How does an antibody grip a surface that water already serves well? The site on this Cro/Cl family transcriptional regulator from Gammaproteobacteria mixes acidic side chains, lysines and loop backbone with a few hydrophobic residues. Every polar group buried there gives up water and needs a partner in return.

The target sequence is: MLKSDVVSYFRNKGKTLTQVAQMLNLSVGSVSGWPDIIPEVNALKLERLTKGELKYDESLYEKTNNSKVSK

The starting antibody Fv is: VH: QLQLQESGPGLVKPSETLTLTCTVSGGSISTRGVAWVWIRQPPGKGLEWIGHIYYSGSAYYNPSLKSRVTVSVDTSKNQFSLKLNSVAATDTALYYCARMFSRRDLIYFDIWGQGTLVTVSS VL: QSALTQPASVSGSPGQSITISCTGTSSDGVNWNFLSWYQQHPGKAPELMIYKVSERPSGVSDRFSGSKSGNTASLTISGLQAEDEADYYCSSRGFNPRYVFGGGTKLTVL

Predicted structure:
């Protein structure tokens, strides 16, 4: 789940980052300080809370390796 | 080497259901860090992402098709499938299956099938 | 959609360098991690040429390079050859997730 998708989704619902933080039982500072890919636990919570309107997006939470694409 | 091959009908009647299957060979569909993708291309037009699925069963869809589309995986057959309901002439396209490499910040479509043409005509 | 905009066609002569643009309305810092370029010859499947804006997969010629500036990514083909005549697509991730392709660019080698 991208932070930008979370911000865009809740802005369209008329909610502030403070209200998003309250839904997750987090500080505003924690939500504001999220990396571009939000923590997996919070992505799973937001998918549940939004009844699937925000997607977890499994692709973002697989471990990276330094392997190049095979041809 | 991993290869993808589409199979299914070349002709489907309007209002019917299109079902396509992609067979994965030279590797396992049960692979971490990849997704299995359907992409289509109407004749003389661009590429459109339809949806993708992980071997876990987690699926993601193009919102424009979401009400009509289902992607599924059968790990025992090393296959994944597309079901598109209520087809119309605008669903006539070349249908590709593809592998999406998906590991955090590395996301791209690295392996493609040859494509199968589906015509929607009465 | 506000996806990726490409010129419909570009042309060049053998030995020249050409650039294909891909302009997004992406406000998200992560979209550039997902930007990729595909080459499609007539009657053939697309082939990955560039990923992560500028990374070249193994086996792709170093004549192909990618870059970005602002909201525009560019595919540059140096030392243009007849075999480079194809359709070129950019692709990126949109909202929640939604994968989008540019409209495509037909490259003609004169």
């Amino acid at each position: 789940m991208l932070k930008s998708d979370v911000v865009s989704y809740f802005r369209n619902k008329g909610k502030t980052l403070t209200q998003v933080a309250q839904m997750l039982n987090l500080s505003v500072g924690s939500v504001s300080g999220w990396p571009d890919i939000i923590p997996e636990v919070n992505a799973l919570k937001l998918e549940r809370l939004t009844k699937g309107e925000l997607k977890y997006d499994e692709s973002l939470y697989e471990k990276t390796n330094n392997s190049k694409v095979s041809k | 080497q991993l290869q993808l091959q589409e199979s299914g009908p070349g002709l489907v009647k309007p209002s019917e259901t299109l079902t396509l299957t992609c067979t994965v060979s030279g590797g396992s569909i049960s692979t971490r860090g990849v997704a299995w993708v359907w992409i289509r291309q109407p004749p003389g037009k661009g590429l459109e992402w339809i949806g993708h699925i992980y071997y876990s069963g987690s699926a993601y869809y193009n919102p424009s098709l979401k009400s009509r589309v289902t992607v599924s995986v059968d790990t025992s057959k090393n296959q994944f499938s597309l079901k598109l309901n209520s087809v119309a002439a605008t669903d006539t396209a070349l249908y590709y299956c593809a592998r999406m490499f998906s590991r955090r910040d590395l996301i791209y479509f690295d392996i493609w099938g040859q494509g199968t043409l589906v015509t929607v005509s009465s | 959609q506000s996806a990726l905009t490409q010129p419909a066609s570009v042309s060049g002569s053998p030995g020249q360098s050409i650039t294909i643009s891909c302009t997004g309305t992406s406000s998200d810092g992560v979209n550039w991690n997902f930007l990729s370029w595909y080459q499609q010859h007539p009657g053939k499947a697309p082939e990955l040429m560039i990923y992560k804006v500028s990374e070249r997969p193994s086996g792709v010629s170093d004549r192909f390079s990618g870059s970005k500036s602002g909201n525009t990514a560019s595919l540059t083909i140096s030392g243009l050859q007849a075999e480079d005549e194809a359709d070129y697509y950019c692709s990126s991730r949109g909202f929640n997730p939604r994968y989008v392709f540019g409209g495509g660019t037909k490259l003609t080698v004169l």

All structures here are models, and every outcome is a prediction drawn from scoring the modelled interface, with nothing measured. Numbering runs sequentially along each chain, and antibody residues are marked heavy or light. The starting design is our first running best.

What happens with light R93M, in CDR-L3? The modelled interaction gets far weaker. Light Arg93 forms salt bridges with target Asp5 and Asp57 and rests against Leu2, whereas the mutant cannot be placed reliably. Methionine is long but uncharged, which suggests that these two carboxylates need a positive partner.

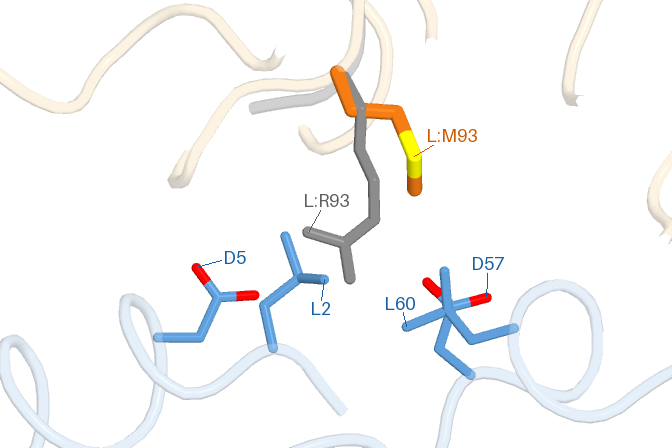
Light R93M is overlaid on the earlier pose, with the old side chain gray, the new one orange, and target Leu2, Asp5, Asp57 and Leu60 blue. Dashes in these pictures mark polar contacts in a single prediction; the text goes by what most predictions agree on, which may be fewer bonds.

What about light S58E together with light N96Y? This mutant is far inferior by the score and has no dependable pose. Light Ser58 only grazes the target, but light Asn96 hydrogen-bonds to the backbone of target Glu53 and Lys55. A bulky tyrosine may disrupt that fit, though the two replacements cannot be separated.

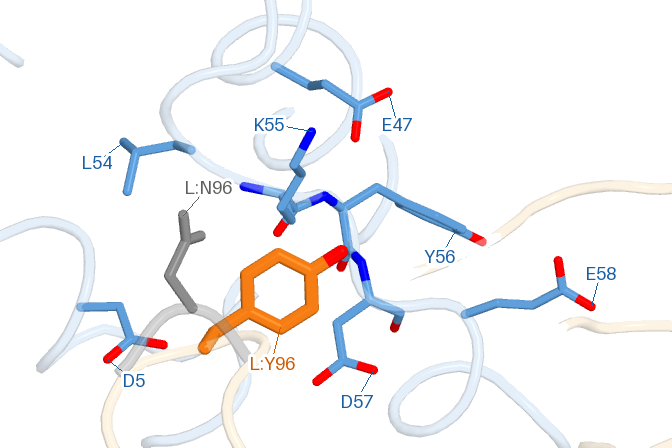
Light N96Y is overlaid on the earlier pose near target Asp5, Leu54 and Lys55.

How does light D28G, in CDR-L1, fare? The score is essentially unchanged. Neither aspartate nor glycine keeps steady contact with the target, and the replacement is not kept.

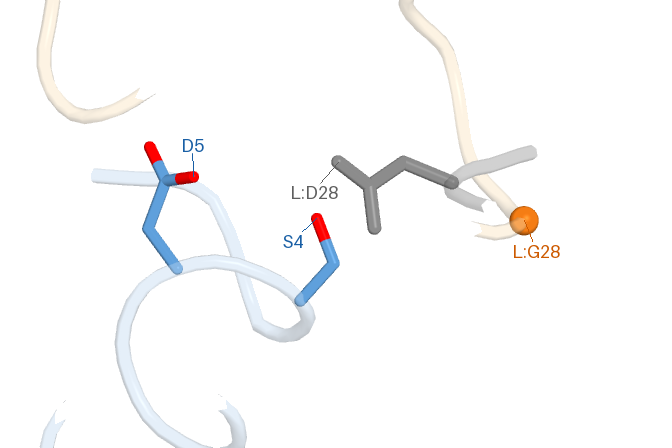
Light D28G appears with target Ser4 and Asp5.

What follows from pairing heavy R103T with light R93H? The modelled interaction becomes much weaker. Heavy Arg103 lies against target Thr64 and light Arg93 bridges the two target aspartates, but the mutant finds no convincing placement. Histidine is shorter and mostly neutral, so lost salt bridges are a plausible cause, although the heavy replacement may contribute.

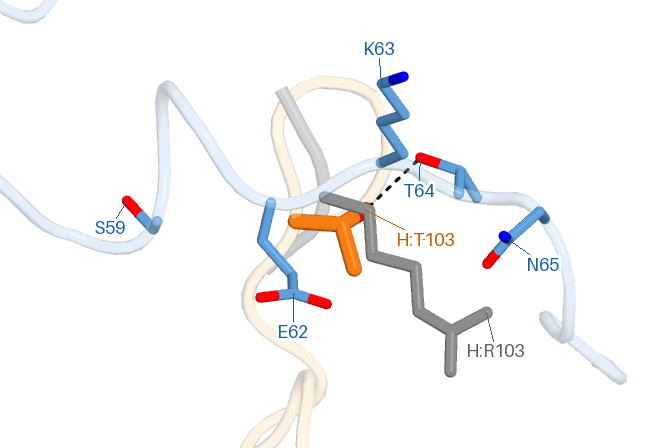
Heavy R103T is shown near target Glu62, Thr64 and Asn65.

Within CDR-H3, what do heavy S102P and heavy R104K do together? By the score, the pair is inferior. Proline still meets target Ser59, as serine does, but lysine only brushes the target, losing the backbone hydrogen bonds of heavy Arg104 to target Ser59 and Glu62. Heavy Ser56 and Tyr60 each lose a hydrogen bond too. Either replacement could be altering how the loop sits.

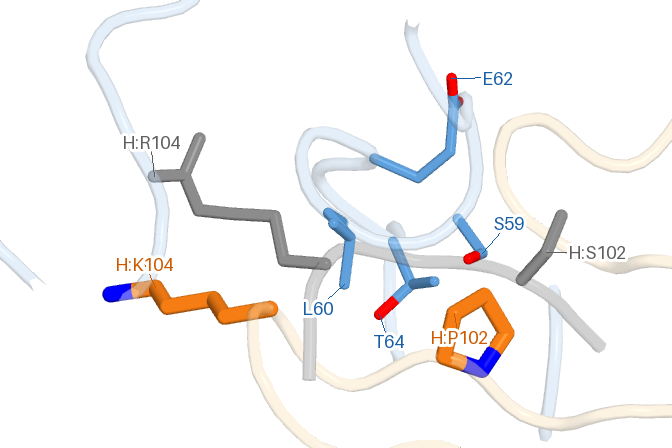
Heavy S102P and R104K appear with target Ser59, Leu60, Glu62 and Thr64.

What does heavy Y54F do in CDR-H2? It makes the modelled interaction far weaker. Heavy Tyr54 lies against target Glu58 and Ser59 and hydrogen-bonds to the latter's backbone; with phenylalanine, no trustworthy pose emerges. Since only the hydroxyl is removed, that group probably helps anchor the loop.

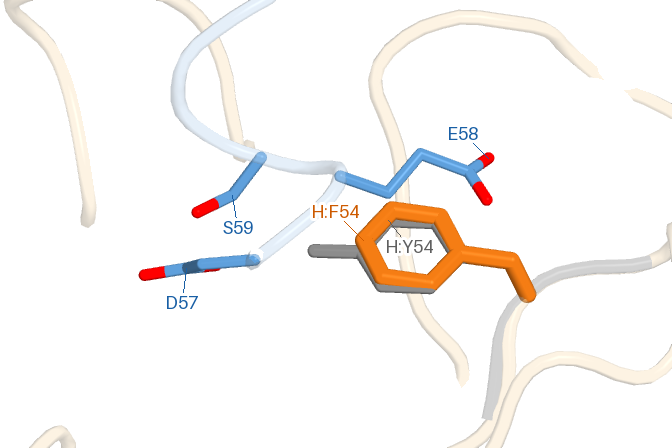
Heavy Y54F is overlaid on the earlier pose beside target Asp57, Glu58 and Ser59.

And light S58D, in CDR-L2? The mutant is about level by the score, so the running best stays. Serine skims target Val69 and Lys71, while aspartate makes no lasting contact, despite the nearby positive charge. Heavy Arg103 picks up target Asn65 without evident benefit.

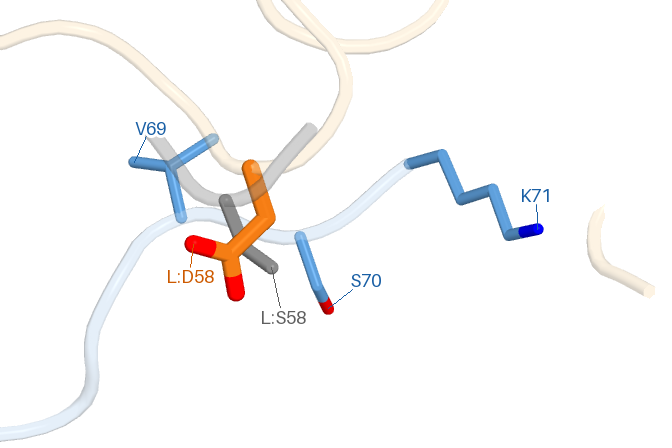
Light S58D is shown with target Val69, Ser70 and Lys71.

How does the site respond to heavy Y60K, in CDR-H2? The modelled interaction weakens. Tyrosine lies against target Lys55 and Asp57 and bonds to the backbone of Asp57 and Glu58. Lysine instead touches target Glu58 and forms a salt bridge with Glu40, in a different pose. The new charge pair apparently does not repay the arrangement it displaces.

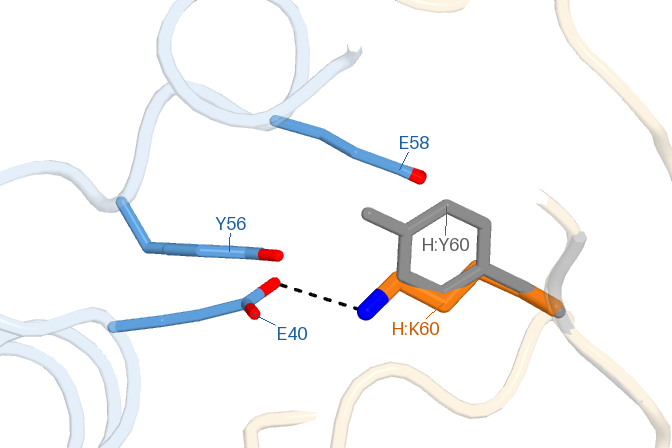
Heavy Y60K appears with target Glu40, Tyr56 and Glu58, with the old binder overlaid on the new pose.

What of heavy Y60F at the same position? This mutant is inferior by the score. The ring still meets target Lys55, but the hydrogen bonds to the backbone vanish and the pose shifts. Heavy Tyr54 and Ser58 each lose a hydrogen bond, and heavy Ser102 loses its packing against target Ser59. In this background, the hydroxyl seems to help align its neighbours.

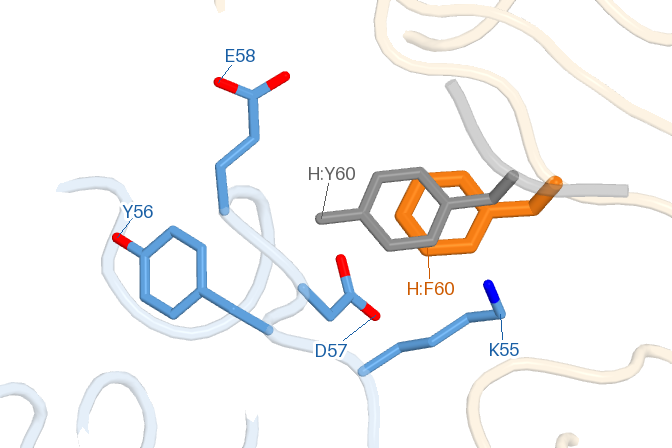
Heavy Y60F is shown beside target Lys55, Tyr56, Asp57 and Glu58.

Where does light R93G lead? The modelled interaction gets much weaker. Glycine has no side chain to offer target Asp5 and Asp57, and the mutant has no reliable pose. Taken with methionine and histidine, it points to a need for arginine's charge and reach.

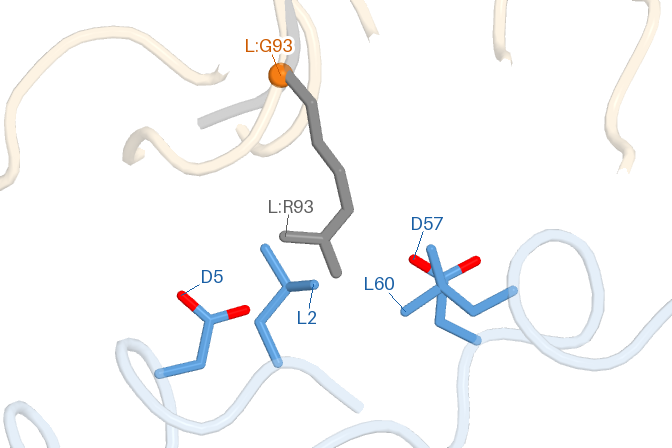
Light R93G is overlaid on the earlier pose near target Leu2, Asp5 and Asp57.

What comes of heavy R32H, in CDR-H1, with light P57G, in CDR-L2? The combination is far inferior by the score and cannot be placed with confidence. Heavy Arg32 only grazes target Glu62, and light Pro57 only grazes target Val69. Such faint contacts do not explain so large a loss.

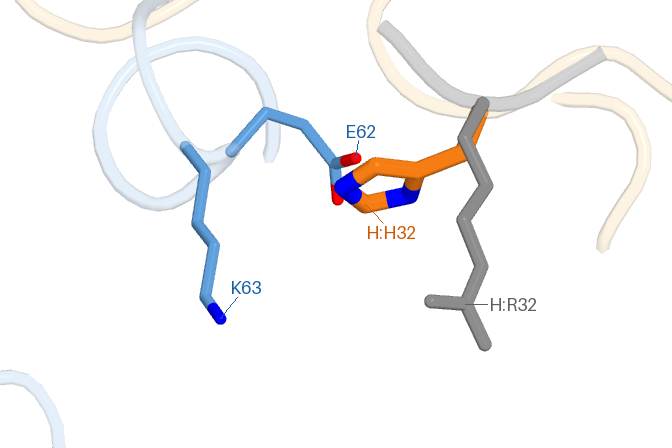
Heavy R32H is overlaid on the earlier pose beside target Glu62 and Lys63.

How does light P97S, in CDR-L3, fare? The modelled interaction gets stronger, and this mutant becomes the running best. Proline rests against target Lys55 and Asp57 but cannot donate a hydrogen bond. Serine stays against target Asp57 and bonds to it, which probably suits an acidic group at the interface. Elsewhere, heavy Tyr54 and Ser102 exchange earlier contacts with target Ser59 for hydrogen bonds to its side chain, heavy Arg104 reaches target Ile37, and heavy Tyr60 loses its bond to the backbone of target Glu58.

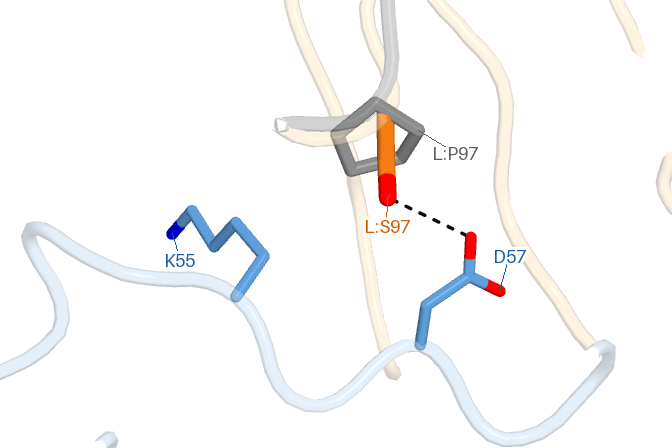
Light P97S appears with target Lys55 and Asp57.

On this background, what does heavy F101I do in CDR-H3? It is inferior by the score. Neither side chain touches the target steadily, yet heavy Arg104 loses contact with target Thr64. The effect looks indirect, with the ring perhaps supporting the loop's shape.

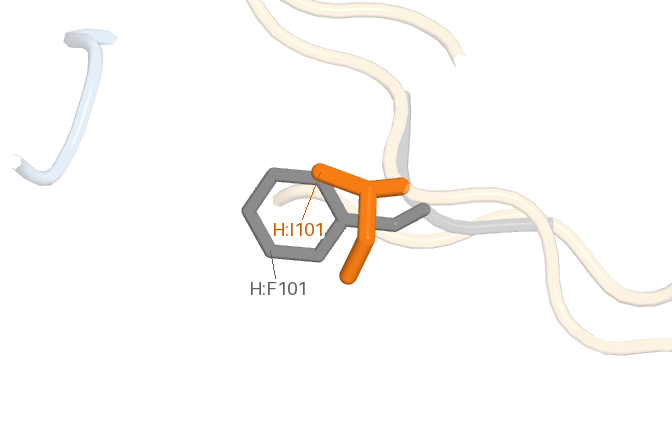
Heavy F101I is shown with no target residue close enough to draw.

What if heavy Y60F comes with heavy R103N? The pair is superior by the score, and both replacements join the running best. Phenylalanine gives up the bond to the backbone of target Asp57 but lies against both Lys55 and Asp57. Asparagine only brushes the target, where arginine leans on target Glu62. Heavy Tyr54 gains a bond to target Asp57, the backbone of heavy Ala59 bonds to target Lys55, and light Pro57 meets target Ser70, while heavy Ser58, heavy Arg104 and light Arg93 each lose a contact. Recall that heavy Y60F alone is inferior in the starting design. The difference could reflect heavy R103N, light Ser97 or both, so neither new replacement earns the credit alone.

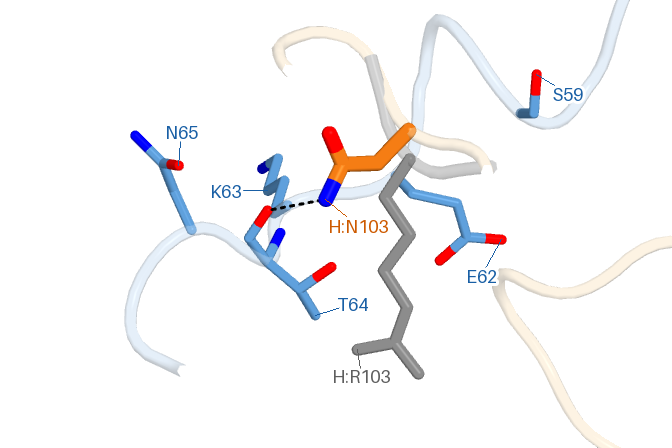
Heavy R103N appears near target Ser59, Glu62 and Thr64.

What does light N31H do in CDR-L1? It strengthens the modelled interaction and is carried forward. Histidine keeps asparagine's contact with target Leu2 and adds a hydrogen bond to Asp5, although light Phe95 loses touch with target Leu54. The ring plausibly puts a donor within reach of the carboxylate while still covering the leucine.

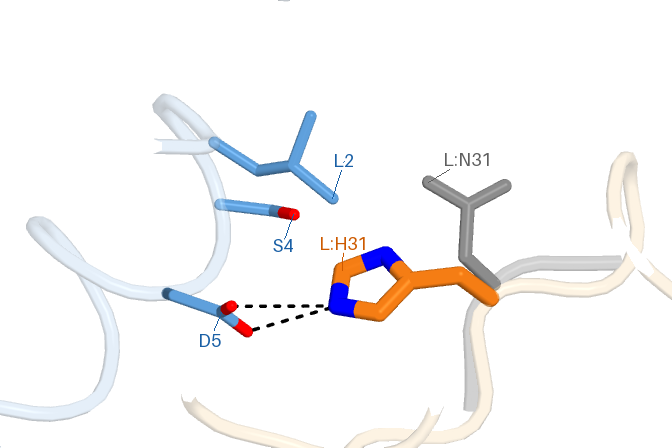
Light N31H is shown with target Leu2, Ser4 and Asp5.

And heavy N103Y, in CDR-H3? By the score it is inferior to the running best. Where asparagine skims the surface, tyrosine lies along target Glu62 through Asn65. Heavy Phe101 gains contacts too, and heavy Arg104 bonds to the backbone of target Glu62. However, that arginine leaves target Ile37 and Leu60, and heavy Asp105 loses its bond to target Thr64. The added contacts appear to be worth less than those displaced.

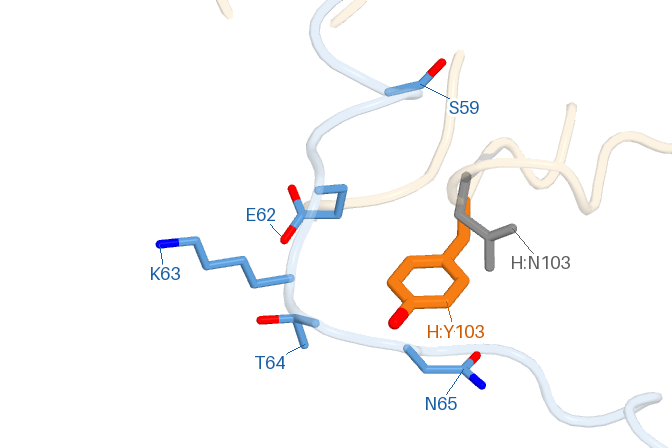
Heavy N103Y appears beside target Glu62, Lys63, Thr64 and Asn65.

The best design overall carries light P97S, heavy Y60F, heavy R103N and light N31H. It is far superior to the start by the score, and its interface is predicted with confidence.

Its sequence is: VH: QLQLQESGPGLVKPSETLTLTCTVSGGSISTRGVAWVWIRQPPGKGLEWIGHIYYSGSAFYNPSLKSRVTVSVDTSKNQFSLKLNSVAATDTALYYCARMFSNRDLIYFDIWGQGTLVTVSS VL: QSALTQPASVSGSPGQSITISCTGTSSDGVHWNFLSWYQQHPGKAPELMIYKVSERPSGVSDRFSGSKSGNTASLTISGLQAEDEADYYCSSRGFNSRYVFGGGTKLTVL

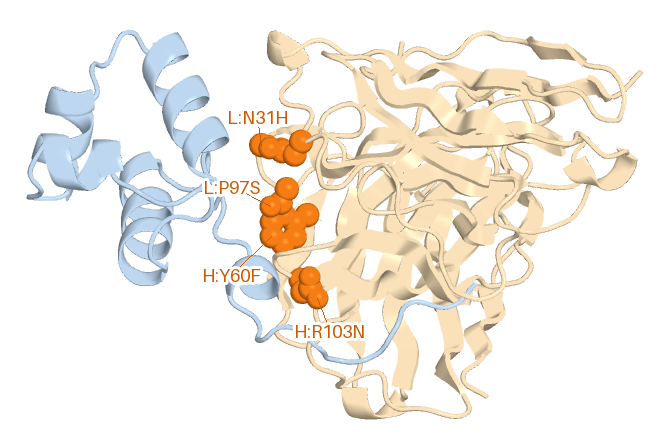
The whole final complex shows the target in pale blue and the binder in pale orange, with side chains that differ from the start as orange spheres.

What, then, does this target want? The predictions favor well-placed partners for its acidic groups: light Arg93 and Ser97 at target Asp57, light His31 at target Asp5, heavy Ser56 at target Glu58 and heavy Arg32 at target Glu62. They also favor the hydroxyls of heavy Tyr54 and Ser102 at target Ser59, and the compact amide of light Asn96 along the target backbone. Around these, light Phe95 covers target Tyr9, heavy Arg104 lies across target Ile37 and Leu60, and heavy Tyr108 and light Tyr51 meet target Val69.

The models prefer aromatic rings at heavy positions 60 and 101, with heavy Phe60 favored only in the company of heavy Asn103 and light Ser97. They argue against replacing light Arg93, removing the hydroxyl of heavy Tyr54, or putting lysine at heavy position 60 or tyrosine at heavy position 103, where new contacts come at the expense of existing ones.